Engineer: The target is a polymerase beta nucleotidyltransferase domain-containing protein, possibly just one domain of it: MKSKSTVYESSLELLKDVARDVFKGENVTVILFGSRGRGDYLETSDMDVGILSKGEVDKSKITLFRERIENSNMPYKVDVVDLSQASKEFTQVVLKEGVIIWES

The starting design is an 82-residue minibinder: MSERDRRFLARMRRLLQKQVNEAVEEAKYSTLSAEERARRFRYRLGKTAAREIEENGVSSEIMERAWAIFRAAHAEFVRLTQ

This is the structural model for those sequences.
Amino acid sequence: MKSKSTVYESSLELLKDVARDVFKGENVTVILFGSRGRGDYLETSDMDVGILSKGEVDKSKITLFRERIENSNMPYKVDVVDLSQASKEFTQVVLKEGVIIWES
Amino acid sequence: MSERDRRFLARMRRLLQKQVNEAVEEAKYSTLSAEERARRFRYRLGKTAAREIEENGVSSEIMERAWAIFRAAHAEFVRLTQ
């Protein structure tokens, strides 16, 4: 029996914790998208994370978020995408099919 | 439009075309529906485009052109894999 991974669940909590710490005081939405956002992922699938800002975001915060994840016990590759520079069409697809994991 | 901008857009076209060619080949062996293949490929392409835009720090005009290249590449994939 292949259970939903507690590794995956703890990884989501890690992403949420890092997002909370890094983006405190910012006006951003953090979205898990791609196969993990849809729920059709493989055990080896990347975690695709979008950062959507309503205003200006301090780009150093996005860098810090990436660094915190890289320096953590995260077992998955995490691809962080700054959606503030994405087209409205792509951003809308990410929001429609993704899961918000943190929002200020 | 600067020469740097022209090189950026040319690179974007090459990268996304390469991904189209690879994805079309992968589609021959896929059990997914055409709709699901197109949806998954859109994310793959969009991540590539967003990363290239971020790394190169281009103007809004060039950014808009880059996203047009993305839309064209996705449409090409859909057409070739219907």

Where does it sit?

Analyst: Its second and third helices cover a hydrophobic patch that includes target F33, F90 and V93. Around it lie the target's Q85 to S87 loop and charged residues such as R38, D48, R66 and D79. Every structure and change in binding discussed here is computed, not measured.

Engineer: What does the binder replacement F70->E do?

Analyst: F70, on the third helix, only grazes target F90. The variant is predicted to bind more tightly and becomes the best design so far. E70 finds no steady partner, while binder Y43 gains a hydrogen bond to target D48 and leaves V93 and V94. A polar side chain may suit this peripheral spot better.

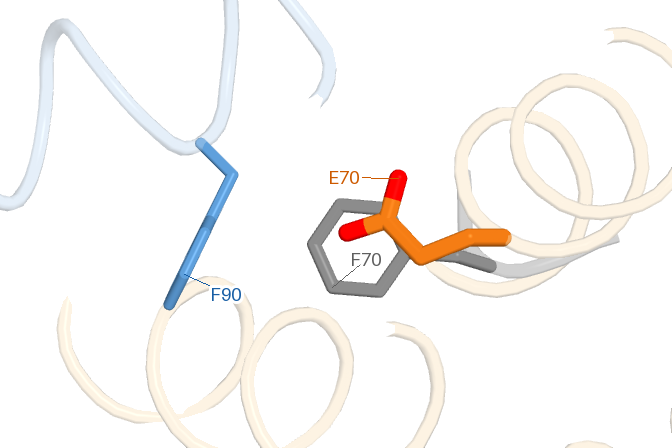
F70->E near target F90, with the old side chain gray, the new one orange and the target's residues blue. These views use one predicted model apiece and draw its polar contacts as dashes; the text counts only contacts that most of the models share.

Engineer: And R42->L + W67->Q on top of that?

Analyst: R42, on the second helix, rests against target E89, and W67, on the third, covers target A86, S87 and F90. The pair is predicted to be highly advantageous and is carried forward. L42 meets target V93, while Q67 touches target S87 and hydrogen-bonds to the A86 backbone. Binder Y43 also gains target F90 and V93. Better packing on the hydrophobic patch may contribute, but neither replacement can take the credit alone.

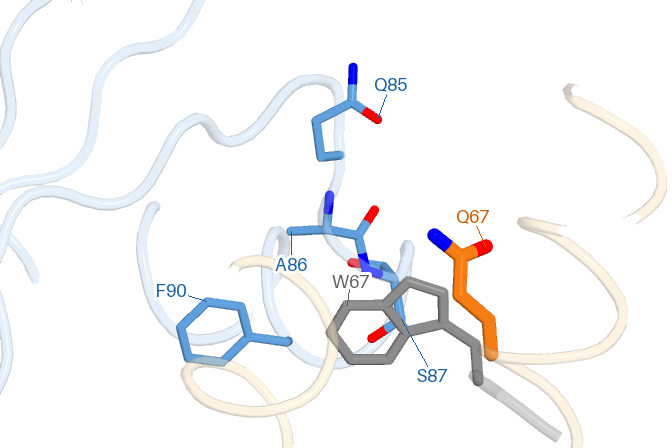
W67->Q beside target Q85, A86, S87 and F90.

Engineer: What about E70->D?

Analyst: By now, binder E70 hydrogen-bonds to target S87. Shortening it is predicted to be strongly deleterious, so glutamate stays. Aspartate has the same charge but scarcely reaches S87, which suggests that length matters here.

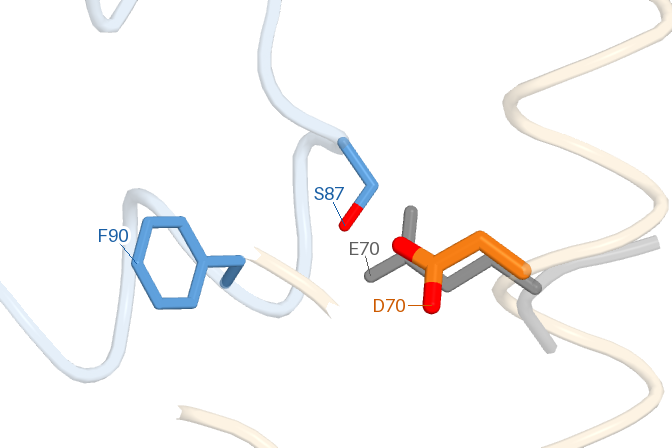
E70->D with target S87 and F90.

Engineer: How does E54->I fare?

Analyst: E54, on the second helix, forms a salt bridge with target R66. The variant is predicted to bind far more weakly and is dropped. It has no reliable modelled placement, so its contacts are unknown. Plausibly, a nonpolar branch leaves that arginine without the countercharge that helps position the binder.

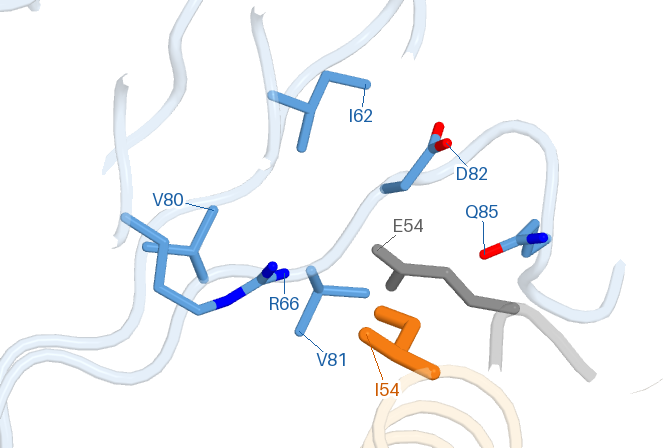
E54->I among target I62, R66, D82 and Q85.

Engineer: What happens with K47->M + I53->N?

Analyst: Both are on the second helix. K47 lies against target F33, V81 and F90 and forms salt bridges with D48 and D79, while I53 leans on target Q85. The combination is predicted to be damaging and is not kept. M47 retains the hydrophobic contacts without the salt bridges, and N53 hydrogen-bonds to the target's Q85 backbone. The cost could come from either the lost charge or the lost isoleucine packing.

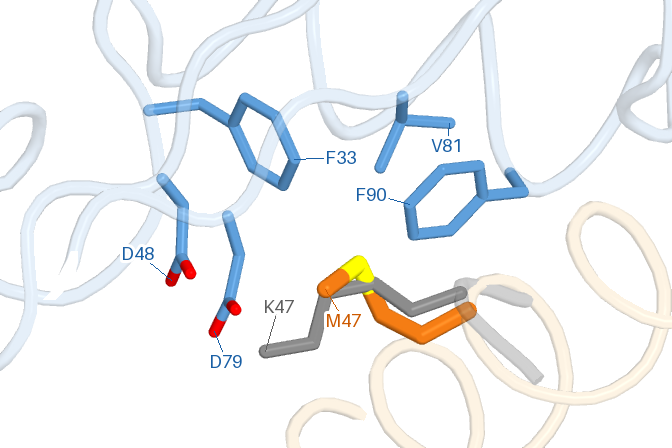
K47->M with target F33, D48, D79, V81 and F90.

Engineer: And Y43->V?

Analyst: Y43, on the second helix, touches target F33, G34, F90 and V93 and hydrogen-bonds to E97. With valine the design is predicted to bind much more tightly, making it the best design so far. V43 still reaches target F33, F90 and V93, and binder R39 trades its salt bridge with target E97 for contact with V93. A compact hydrophobic group probably fits this patch more easily than the long aromatic one, outweighing the lost polar bonds.

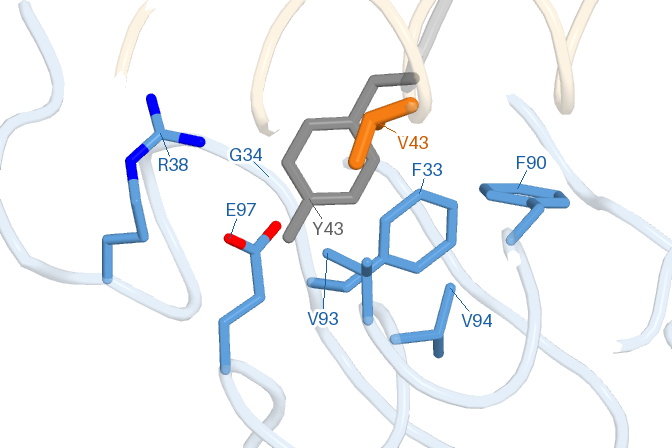
Y43->V facing target F33, G34, F90, V93 and E97.

Engineer: What does K47->Y do?

Analyst: K47 now touches target F33, D48 and F90 and still pairs with D48 and D79. Tyrosine is predicted to be neutral, and lysine stays. Y47 lies against target D79 and V81. The salt bridges therefore seem dispensable, at least when a ring supplies other packing.

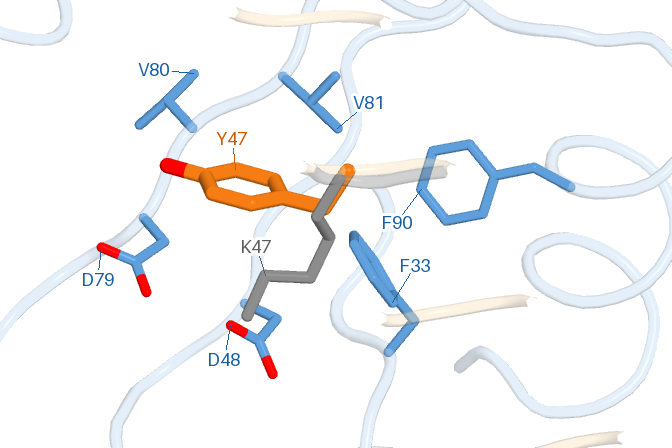
K47->Y near target F33, D48, D79 and V81.

Engineer: How about G46->M + A50->L?

Analyst: On the second helix, G46 just brushes target F90, and A50 sits against target Q85 and A86. This step is predicted to be severely damaging and is discarded. Both new side chains contact target F90, while binder K47 loses target F33 and F90, and binder I53 loses target Q85. The added bulk may displace its neighbours, though this pair alone cannot show which replacement is responsible.

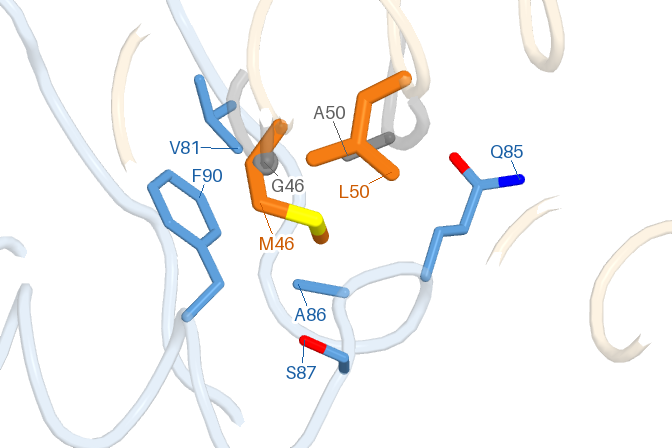
G46->M + A50->L with target V81, Q85, A86 and F90.

Engineer: And R39->W + G46->W?

Analyst: R39, on the second helix, rests on target V93, and G46 is again next to target F90. Predicted binding is far weaker, so neither is retained. No trustworthy arrangement of the complex emerges. A large ring in place of glycine could keep the helix from seating, but W39 may also contribute.

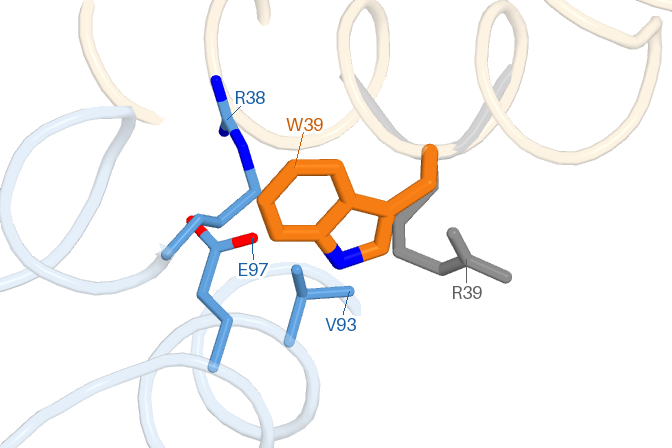
R39->W laid onto the earlier design's pose, near target R38, V93 and E97.

Engineer: What comes of Q67->L?

Analyst: Q67 touches target S87 and hydrogen-bonds to the A86 backbone. Leucine is predicted to be tolerated, with no gain, so glutamine remains. L67 lies against both residues without that bond, and binder L42 picks up target F90. Extra nonpolar contact may offset the loss.

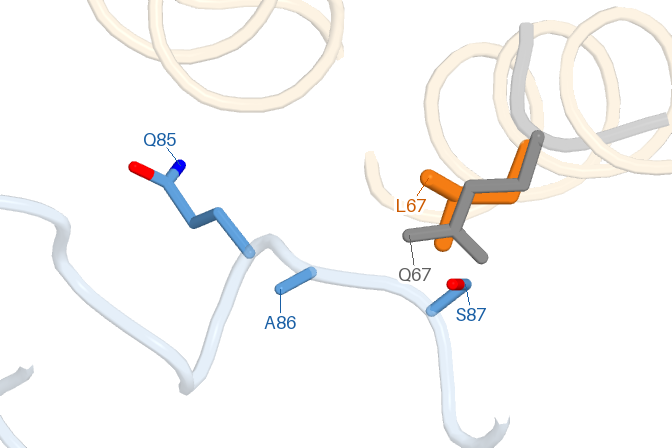
Q67->L beside target Q85, A86 and S87.

Engineer: And Q67->Y?

Analyst: Starting from the same glutamine contacts with target A86 and S87, predicted binding is essentially unchanged, and the replacement is not adopted. Y67 keeps the backbone hydrogen bond and spreads over target Q85 through S87. There appears to be room for this ring, but no reward for the wider contact.

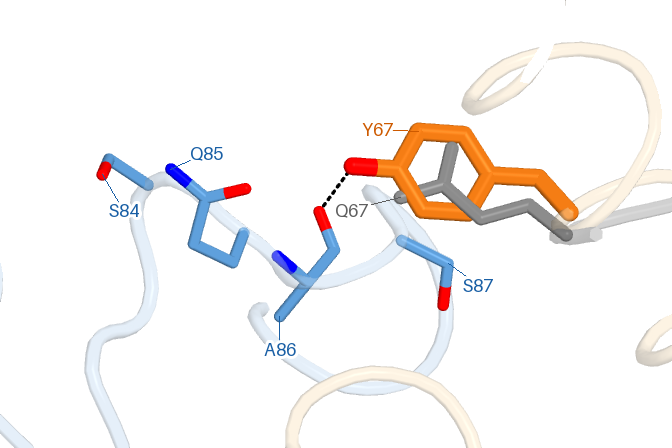
Q67->Y along target S84, Q85, A86 and S87.

Engineer: What about R40->K + A50->R?

Analyst: Binder R40, on the second helix, pairs with target D40 and lies against the like-charged target R38. A50 contacts target Q85 and A86. Together the replacements are predicted to be highly deleterious and are set aside. K40 preserves the arginine's contacts, whereas R50 shifts from target Q85 to V81. Binder K47 loses target F90, and binder I53 loses target Q85. Crowding at position 50 is the likelier cause, though it is not isolated.

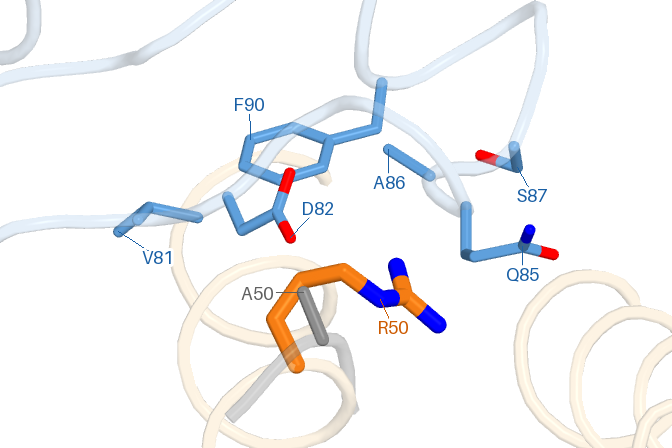
A50->R among target V81, D82, Q85, A86 and F90.

Engineer: How does Q67->M compare?

Analyst: It replaces the amide that bonds to the target's A86 backbone beside S87. The effect is predicted to be neutral, leaving the best design so far unchanged. Like leucine, M67 touches target A86 and S87, and binder L42 gains target F90. This loop seems to accept packing in place of a hydrogen bond.

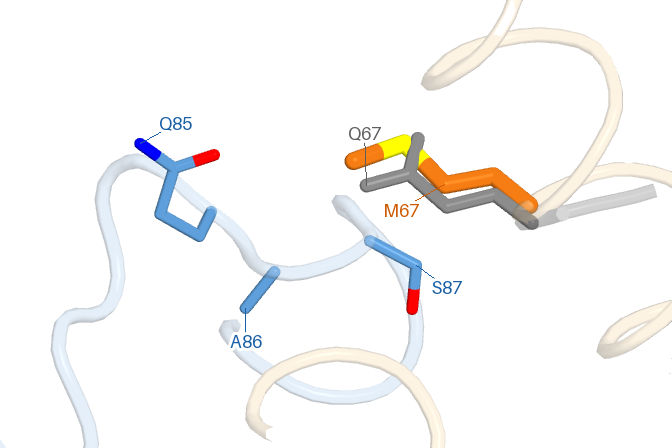
Q67->M next to target Q85, A86 and S87.

Engineer: And M63->T?

Analyst: M63, on the third helix, lies against target Q85. Threonine is predicted to bind about as tightly, and methionine is kept. The shorter T63 hardly reaches Q85, so that particular contact probably contributes little.

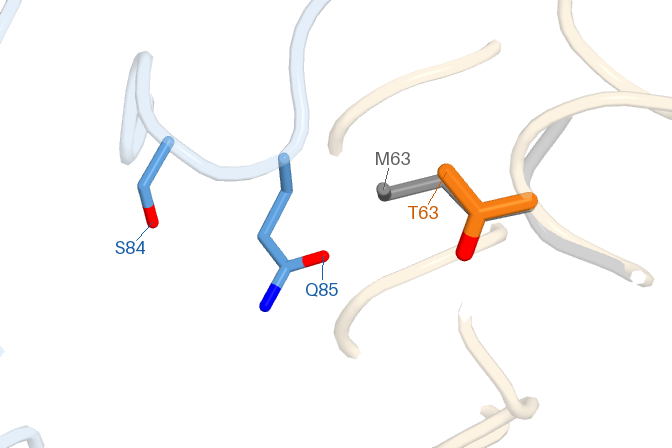
M63->T near target S84 and Q85.

Engineer: What does L42->Y do?

Analyst: In the best design so far, L42 rests against target E89. The variant is predicted to bind more weakly, so leucine stays. Y42 touches the same glutamate, and binder M63 loses target Q85. The contacts do not explain this well, since loosening position 63 is predicted to be tolerated.

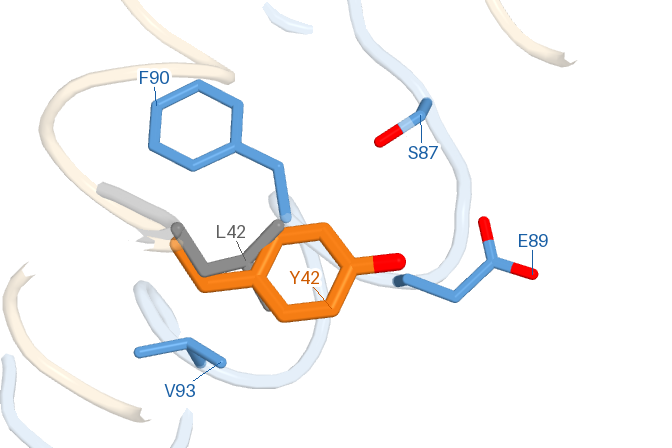
L42->Y with target S87, E89, F90 and V93.

Engineer: What about G46->M by itself?

Analyst: Glycine, having no side chain, makes only glancing contact with target F90. Methionine alone is predicted to be very damaging and is rejected. M46 presses on F90, but binder R39 and V43 lose target V93, and binder L42 loses target E89. It likely props the helix away from the surface. This replacement could thus account for the earlier predicted loss with A50->L, without clearing the leucine.

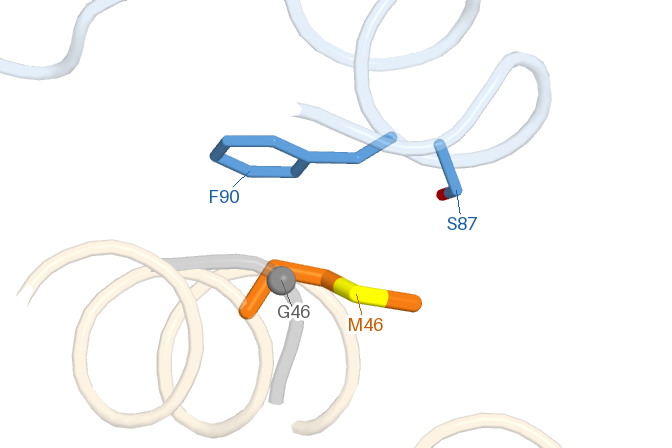
G46->M beside target S87 and F90.

Engineer: And V43->A + A50->L?

Analyst: V43 contacts target F33, F90 and V93, and A50 contacts target Q85 and A86. The pair is predicted to be deleterious and is not carried forward. A43 keeps only target F90. L50 adds target V81 and F90, while binder I53 again loses target Q85. Alanine may underfill the patch, leucine may crowd the loop, or both.

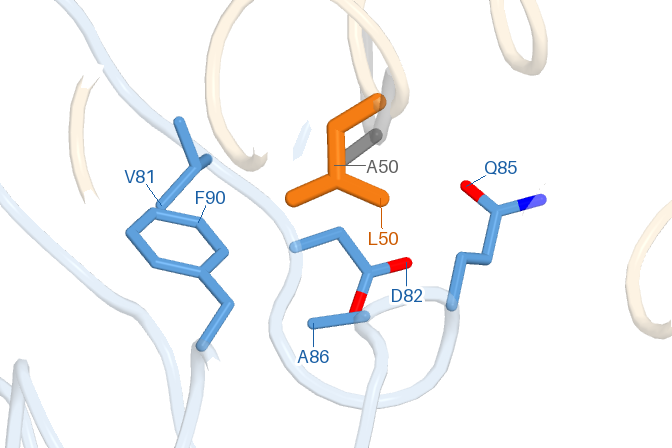
A50->L among target V81, Q85, A86 and F90.

Engineer: How does I53->T + R71->N fare?

Analyst: I53 leans on target Q85, and R71, on the third helix, lies against target E89. This variant is predicted to bind more weakly, so both original residues stay. T53 and N71 only skim those partners. Shorter reach is a plausible cause, as is removing a positive charge near the glutamate, but the two replacements cannot be separated.

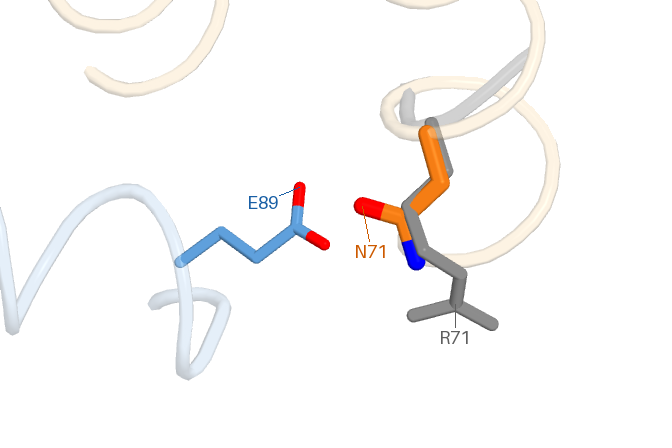
R71->N near target E89.

Engineer: What happens with M63->K + Q67->W?

Analyst: M63 touches target Q85, while Q67 engages target A86 and S87. The step is predicted to be damaging and is dropped. K63 hydrogen-bonds to target Q85 but approaches the positive target K59. W67 bonds to the target's Q85 backbone and covers A86, S87 and F90, while binder K47, A50 and I53 lose packing. Charge repulsion, the bulk of tryptophan or both could be responsible.

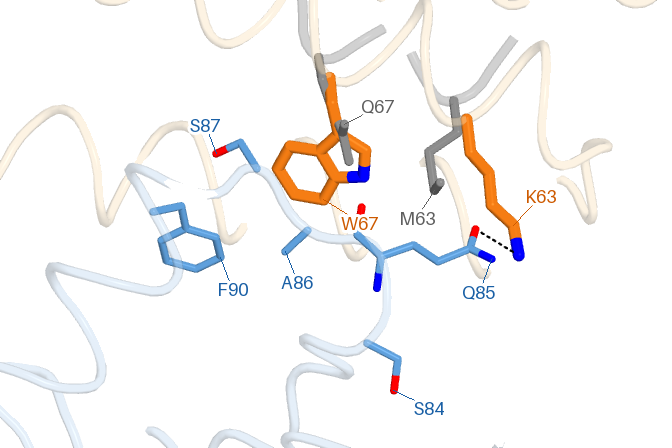
M63->K + Q67->W with target Q85, A86, S87 and F90.

Engineer: Which design is best overall?

Analyst: The one carrying R42->L + Y43->V + W67->Q + F70->E, which is predicted to bind far more tightly than the start and has a confidently modelled interface. Its sequence is: MSERDRRFLARMRRLLQKQVNEAVEEAKYSTLSAEERARRFLVRLGKTAAREIEENGVSSEIMERAQAIERAAHAEFVRLTQ

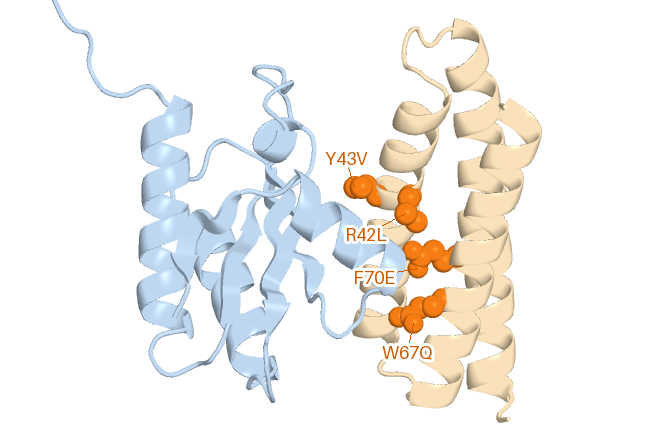
The whole final complex, with the target pale blue, the binder pale orange and the side chains that differ from the start as orange spheres.

Engineer: So what does this target want from a binder?

Analyst: The predictions favor a second helix lying close against target F33, F90 and V93. That means a compact hydrophobic residue such as valine at binder position 43, glycine at 46 and probably a small residue at 50, although larger ones there appear only in paired replacements. Leucine is preferred to tyrosine at 42.

Around that core, they favor polar side chains long enough to reach their partners: binder E54 for target R66 and binder E70 for target S87. Binder I53 against target Q85 and binder R71 against target E89 also look worth keeping, again on paired evidence. There is more freedom elsewhere on the binder, with lysine or tyrosine at 47, methionine or threonine at 63, and glutamine, leucine, tyrosine or methionine at 67.

The predictions argue most clearly against bulk at 46, a hydrophobic substitute for E54 and shortening E70, and more tentatively against tryptophan at 67. On this surface, a larger side chain often gains contacts of its own while costing its neighbours theirs.